The target is a Peptidase A2 domain-containing protein from the Terrabacteria group.

Target sequence: MGTFRQHIEVGSSEAGPFAPVEALVDTGATYTLLPRAVVAPLGVRPREREEFILAGGRMVEREIAIVVVRLDGRTRPTVCVIDDVAPNALLGTVTLEGFGLAVDPVNRRLIPAPKYLA

Starting minibinder: SEELERLYEEGKEIARELFEELGITIEELIKYYLEYLEIEGIDPRKPISPEDRYNAMKYVREKVKKRR

Co-folded model of the target and the binder:
């Protein structure tokens, strides 16, 4: 399994402040997940609530927010799901694609991905 | 409202002080933040009001400054 830890920084705006966060890279996760105890202190505001389907088919409702992530020498906004259950951050594929990154599961690291316009 | 916006901005400035000037770790932040919520009887699994968040951030700052 190619999951691994990645150091990122998370903030509520591009002007900061940013908190250092260690996130688990999980290609099975569409959205980045961030614990409330991480994002609420930073001033991240929930935008809306959405229903999600967990493995096994159970439905849950979670808040969605926009955070700013520093990763790979870049600072970019991303959609995240605020998680009330798991204590750990997950770095999802929507965020990775926004940074033009893919996962190398053999070497357990992030690598550049081809950039397509269409 | 303007009052809510001010609370958000003031709390962000405390967070900036904590991370950029005082060098708080995320573990310290979570520890003291959750400590405050427990003292105040606030459920950490629910959305937090801007006022409660602001007061939690002040508590964290006081704890960090006292220990350093």
């Amino acid at each position: 399994m190619g999951t691994f830890r990645q150091h990122i920084e998370v903030g509520s705006s591009e002007a900061g402040p940013f908190a250092p966060v260690e996130a688990l890279v999980d290609t099975g996760a569409t959205y980045t997940l961030l614990p409330r105890a991480v994002v609420a202190p930073l001033g991240v505001r929930p935008r809306e609530r959405e229903e999600f389907i967990l493995a096994g088919g159970r439905m849950v409702e979670r808040e969605i927010a926009i955070v700013v992530v520093r990763l790979d020498g870049r600072t970019r906004p991303t959609v995240c799901v605020i998680d009330d259950v798991a204590p750990n951050a997950l770095l999802g594929t929507v965020t990775l694609e926004g940074f033009g990154l893919a996962v190398d599961p053999v070497n357990r690291r992030l690598i550049p991905a081809p950039k397509y316009l269409a | 409202s303007e009052e809510l916006e001010r609370l958000y901005e003031e709390g962000k400035e405390i967070a900036r002080e904590l991370f950029e000037e005082l060098g708080i770790t995320i573990e310290e932040l979570i520890k003291y933040y959750l400590e405050y919520l427990e003292i105040e009887g606030i459920d950490p699994r629910k959305p937090i009001s801007p006022e409660d968040r602001y007061n939690a951030m002040k508590y964290v700052r006081e704890k960090v400054k006292k220990r350093r």

Every structure and outcome here comes from computation, not from measurement.

The first candidate paired Ile48Met with Met57His. With these substitutions, the complex was predicted to form much less readily. Binder Met57 had rested on target Pro41, while loop residue Ile48 had only grazed target Ala40. The candidate could not be placed reliably, leaving its new contacts unknown, but a polar histidine may be a poor partner for proline's hydrocarbon ring.

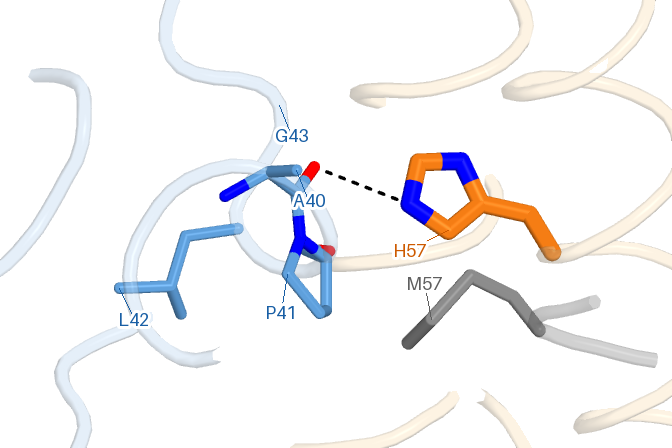
Met57His near target Ala40, Pro41 and Leu42, with the old side chain gray, the new one orange and target residues blue. In every panel, a dashed line is a polar contact in that particular model; the description keeps to bonds found in a majority of the models.

Introduced into the starting binder, Arg16Tyr and Lys46Glu were a predicted setback for binding. Arg16, in the first helix, had hydrogen-bonded to the backbone of target Ala15 and leaned on target Pro17, while Lys46 had brushed target Arg36. No dependable binding position emerged, though tyrosine may have been unable to reproduce arginine's hydrogen bond.

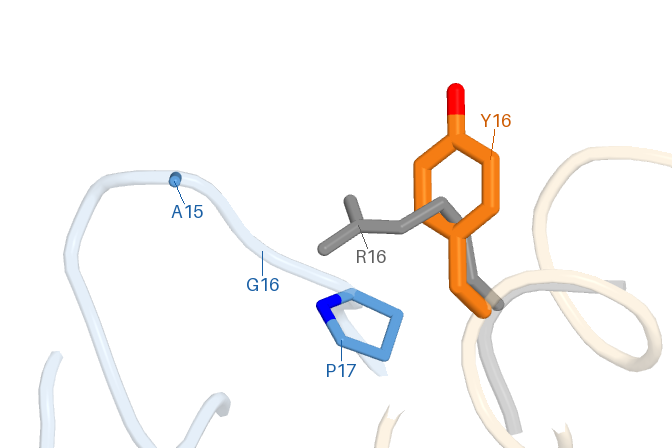
Arg16Tyr beside target Ala15, Gly16 and Pro17.

The computed consequence of Glu5Ile, Glu20Arg, Ile30Met and Leu34Gln was greatly weakened binding. Binder Glu5 had formed a salt bridge with target Arg45, and Ile30 had sat against target Ala37. Glu20 and Leu34 had made only glancing contact. Isoleucine cannot form a salt bridge, which is one plausible cost, but the candidate's placement was uncertain.

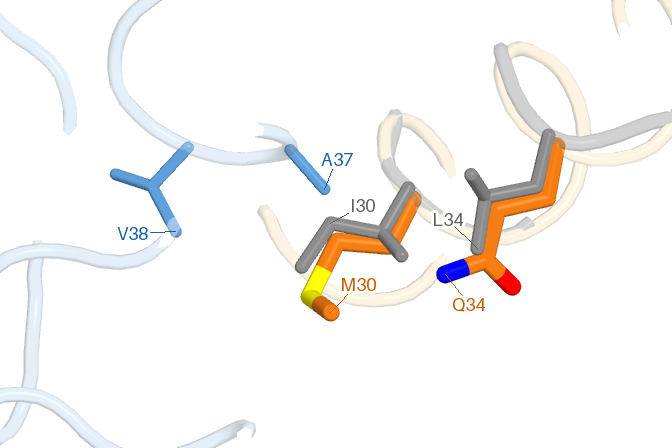
Ile30Met and Leu34Gln near target Ala37 and Val38, overlaid on the parent's pose.

Modelling Ala15Phe with Phe19Leu gave severely impaired binding. Binder Phe19 had covered target Ala19, Pro20 and Leu42, with the binder's small Ala15 just reaching target Pro17 and Pro41. The new arrangement was unresolved. Leucine may have covered less of this nonpolar patch, or the added ring at position 15 may have crowded it.

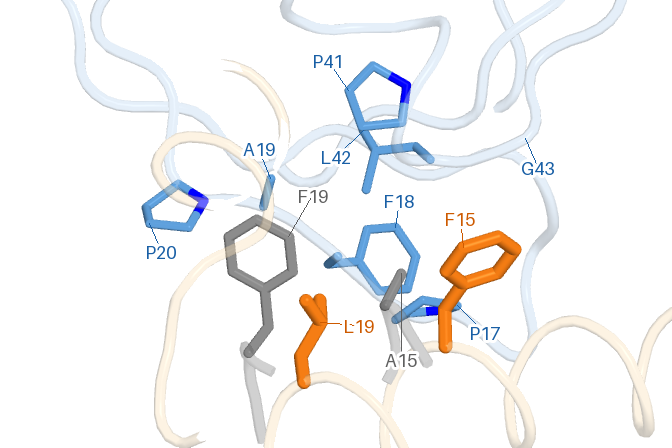
Ala15Phe and Phe19Leu near target Pro17, Ala19, Pro20 and Leu42, overlaid on the parent's pose.

Glu9Asn, Arg16Gln, Tyr33Asn and Arg53Met together were predicted to weaken binding sharply. Glu9 had no lasting target contact, but binder Tyr33 had lain against target Pro41, and Arg53 had hydrogen-bonded to the backbone of target Ala40 and Pro41. With Arg16 also replaced, several interactions were disturbed at once, and no trustworthy complex was available to separate them.

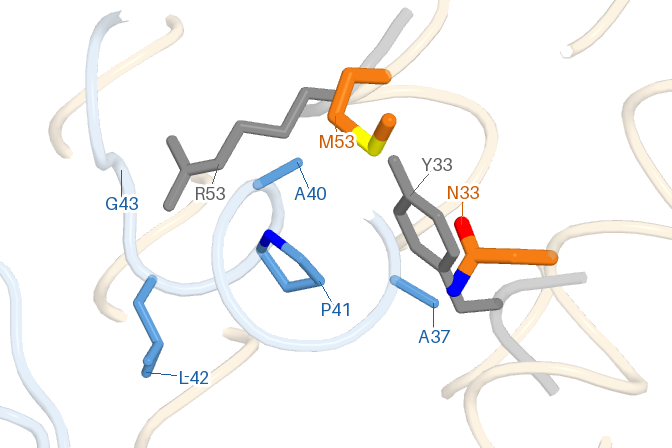
Arg53Met and Tyr33Asn near target Ala40, Pro41 and Gly43.

For Glu5Ser, Arg16Glu, Ile26Phe and Tyr33Met, the prediction was strongly unfavorable. This candidate gave up the charge facing target Arg45, the hydrogen-bond donor facing target Ala15 and the ring on target Pro41. It also enlarged binder residue 26, which had skimmed target Ala19, Pro20 and Val38. Its position was undetermined, and any of these could have mattered.

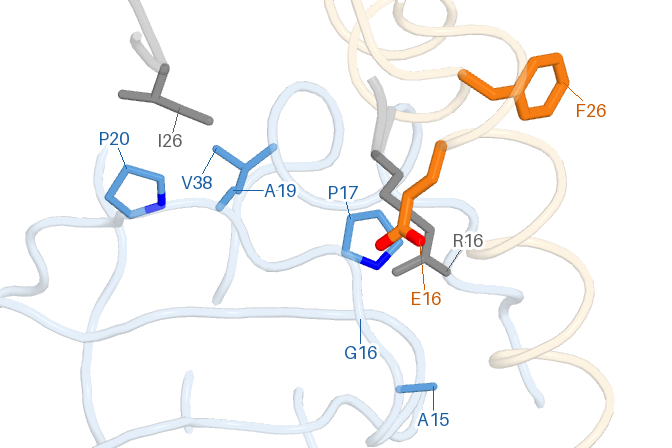
Ile26Phe and Arg16Glu near target Ala15, Pro17, Ala19 and Val38, overlaid on the parent's pose.

With Tyr8Pro and Phe19Leu, the complex was expected to form far less readily. Binder Tyr8 had rested against target Arg45, and Phe19 had again lost its ring. There was no reliable structure to inspect, but proline lacks a backbone NH and could have distorted the first helix, which carries both positions.

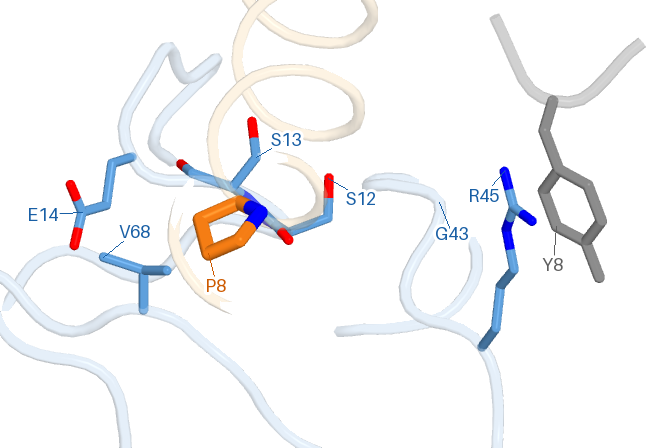
Tyr8Pro near target Gly43 and Arg45, overlaid on the parent's pose.

Glu9Asp with Arg16Ile proved a setback for computed binding. The candidate found no settled position. Since Glu9 had not steadily engaged the target, the lost side-chain hydrogen bond to target Ala15 is the more obvious suspect, although both new residues also suit helices less well than the old ones.

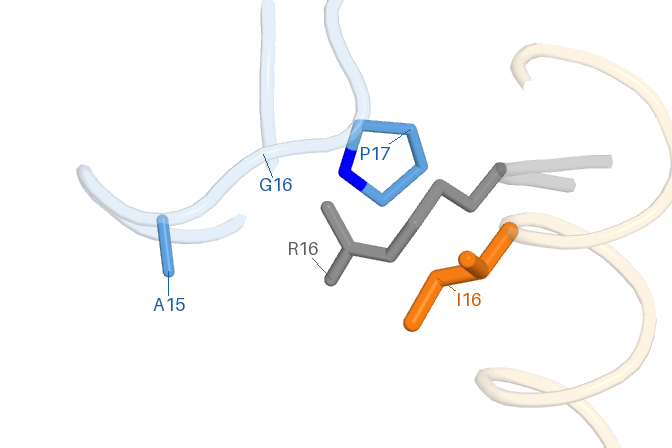
Arg16Ile beside target Ala15, Gly16 and Pro17.

The predicted result of Arg16Ser and Leu29Pro was much weaker binding. Binder Leu29 had pressed against target Pro41 from the second helix. The new contacts could not be established, but a proline might bend that helix, and serine is probably too short to reach where Arg16 had.

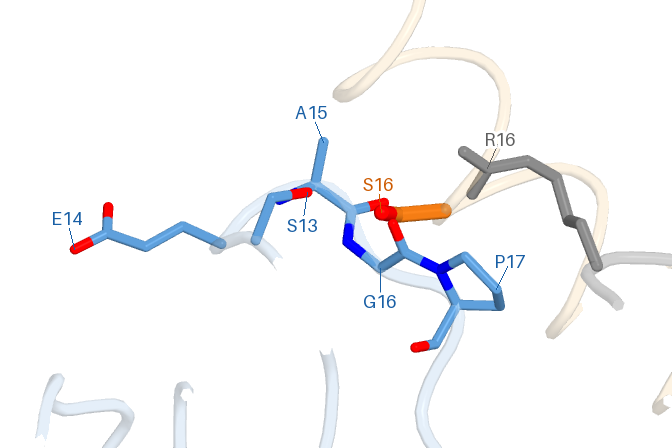
Arg16Ser near target Ala15 and Pro17, overlaid on the parent's pose.

The model's verdict on Tyr8Phe and Phe19His was heavily impaired binding. Position 8 kept its ring beside target Arg45 but lost its hydroxyl, while position 19 became more polar opposite target Ala19, Pro20 and Leu42. That polarity may have been costly, although the candidate could not be docked with any certainty.

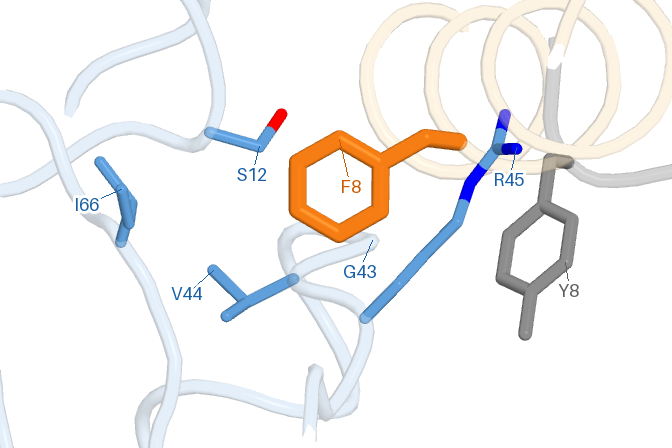
Tyr8Phe near target Gly43 and Arg45, overlaid on the parent's pose.

Ile26Leu and Met57Leu greatly strengthened predicted binding. Where binder Ile26 had only skimmed the surface, Leu26 settled against target Val21, and Leu57 kept methionine's contact with target Pro41. Leucine branches farther from the backbone than isoleucine and favors helices, so fit and helix stability may both have contributed. The pair was carried forward in the new parent.

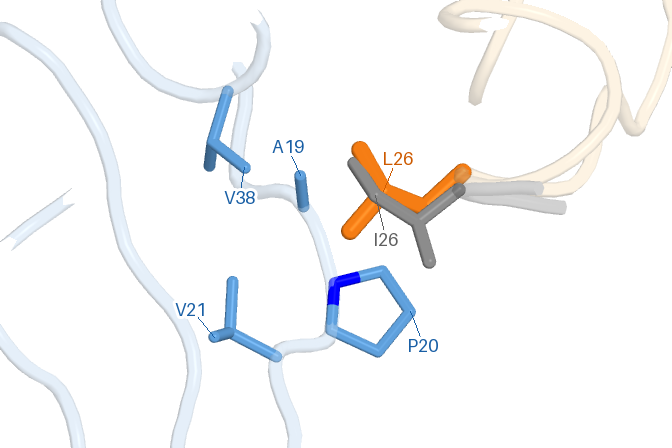
Ile26Leu among target Ala19, Pro20, Val21 and Val38.

Lys12Met with Arg53Phe was computed to be highly favorable. Binder Met12, like the lysine in this parent, touched the target only lightly. Phe53 gave up arginine's backbone hydrogen bonds and lay against target Pro41 and Gly43, suggesting that a flat nonpolar face suits this spot, though the two substitutions were not tried separately.

The surroundings shifted too. Binder Phe19 gained target Pro17, Ile30 gained target Val38, and Leu26 moved from target Val21 to Ala19. Binder Pro47 and Leu57 loosened their hold on target Arg36 and Pro41, respectively. This candidate became the parent.

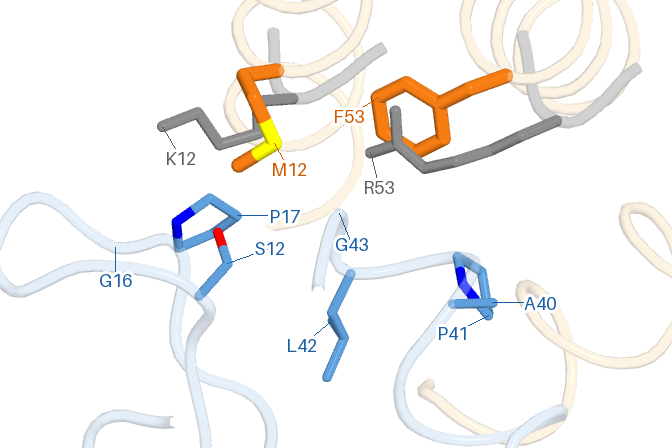
Arg53Phe and Lys12Met near target Pro17, Pro41, Leu42 and Gly43.

After Ala15Leu, Tyr33Phe, Ile48Pro and Arg67Ala, the modelled complex formed more readily. Binder Leu15 kept target Pro17 and also reached Leu42, and Pro48 met target Ala40, where isoleucine had made no steady contact. Phe33 stayed on target Pro41 but no longer rested on Ala40, and binder Leu34 lost target Ala37. Position 67 remained out of steady contact. The added nonpolar coverage may explain the gain, and all four substitutions passed into the parent.

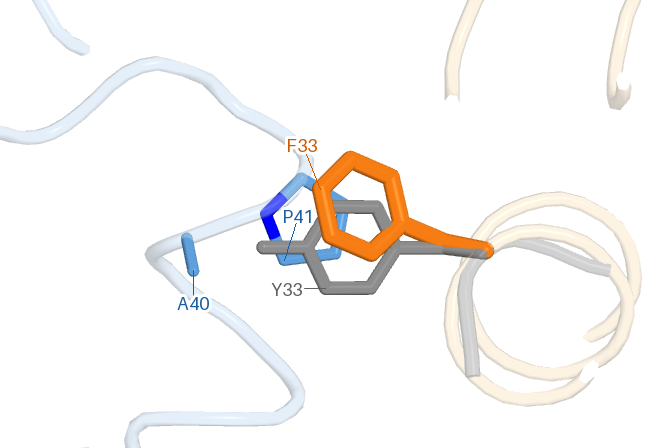
Tyr33Phe beside target Ala40 and Pro41.

Introduced into that parent, Arg16Thr and Phe33Leu were a major setback for predicted binding. By now binder Arg16 only brushed target Pro17, whereas Phe33 lay firmly on target Pro41. No credible placement was found. Losing the ring is a reasonable suspect, but every candidate that replaced Arg16 had also fared worse.

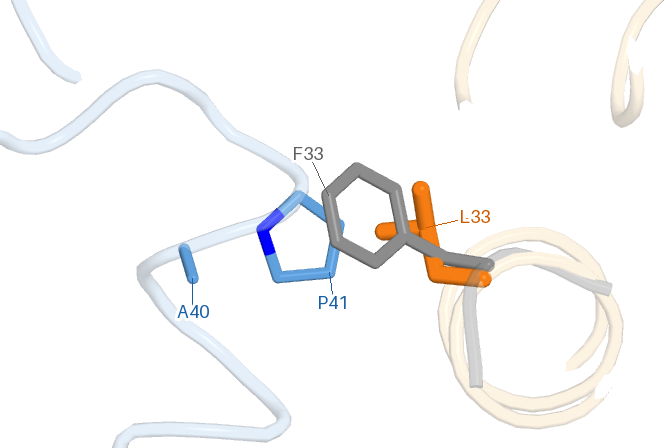
Phe33Leu beside target Ala40 and Pro41, overlaid on the parent's pose.

The expected consequence of Leu26Phe and Pro48Val was weakened binding. Binder Phe26 spread beyond target Ala19 to Pro20, Val38 and Leu42, and binder Pro47 regained target Arg36. However, binder Phe19 lost target Ala19, Ile30 lost target Ala37 and Val38, and Val48 only grazed target Ala40. The larger ring may have won its contacts by displacing its neighbors.

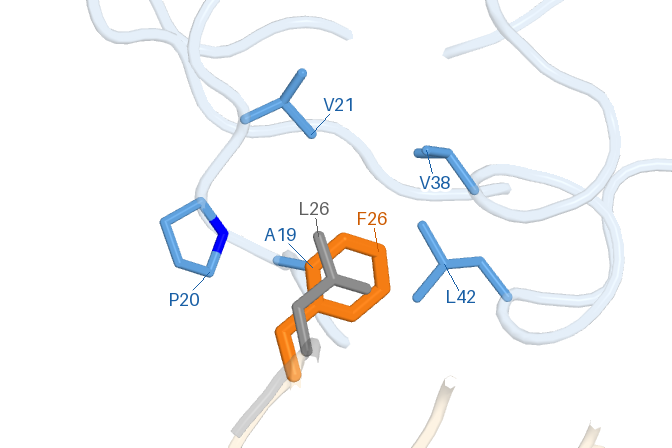
Leu26Phe among target Ala19, Pro20, Val38 and Leu42.

For Tyr8Phe, Phe19Tyr, Phe33Met and Leu57Tyr, the model reported badly impaired binding. In the parent, binder Tyr8 hydrogen-bonded to the backbone of target Gly43, which a phenylalanine side chain cannot do. The other substitutions added a hydroxyl at the nonpolar patch around target Leu42, removed a ring from target Pro41 and added bulk close to it. With the candidate's position in doubt, their shares are unknown.

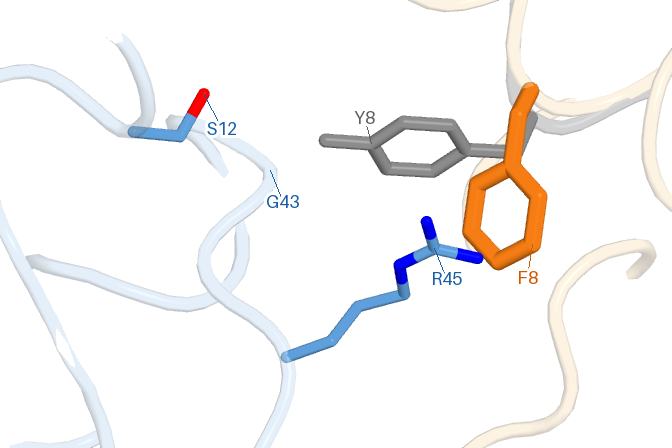
Tyr8Phe near target Ser12, Gly43 and Arg45, overlaid on the parent's pose.

The best design overall was therefore the last parent, carrying Lys12Met, Ala15Leu, Ile26Leu, Tyr33Phe, Ile48Pro, Arg53Phe, Met57Leu and Arg67Ala. It was predicted to bind far better than the starting design, with a confidently modelled interface.

Final sequence: SEELERLYEEGMEILRELFEELGITLEELIKYFLEYLEIEGIDPRKPPSPEDFYNALKYVREKVKKAR

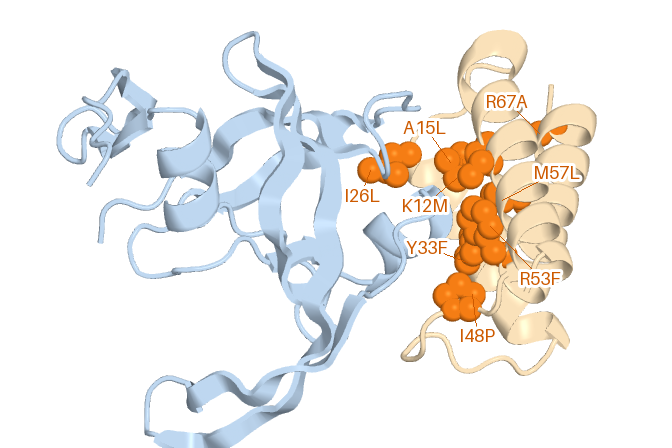
The final complex, with the target pale blue, the binder pale orange and side chains that differ from the start as orange spheres.

For this target, the predictions favor a mostly nonpolar binding face. Binder Leu29, Phe33 and Phe53 gather around target Pro41, while Leu15 and Phe19 cover target Pro17 and Leu42. Medium-sized aliphatic side chains suit binder positions 26 and 30, facing target Ala19, Ala37 and Val38. In the binder's loop, Pro48 meets target Ala40, Pro47 meets target Pro46 and Glu63, and Arg45 lies against target Asp84 while its backbone hydrogen-bonds to target Arg36. At the polar edge, the favored design keeps Glu5 for its salt bridge to target Arg45 and Tyr8 for its hydrogen bond to target Gly43.

The predictions disfavored candidates with prolines inside helices, a nonaromatic residue at binder position 33, phenylalanine at 26, histidine or tyrosine at 57, or any tested replacement for Glu5, Tyr8, Arg16 or Phe19. Because substitutions always came in groups, these are leads about individual positions rather than firm rules.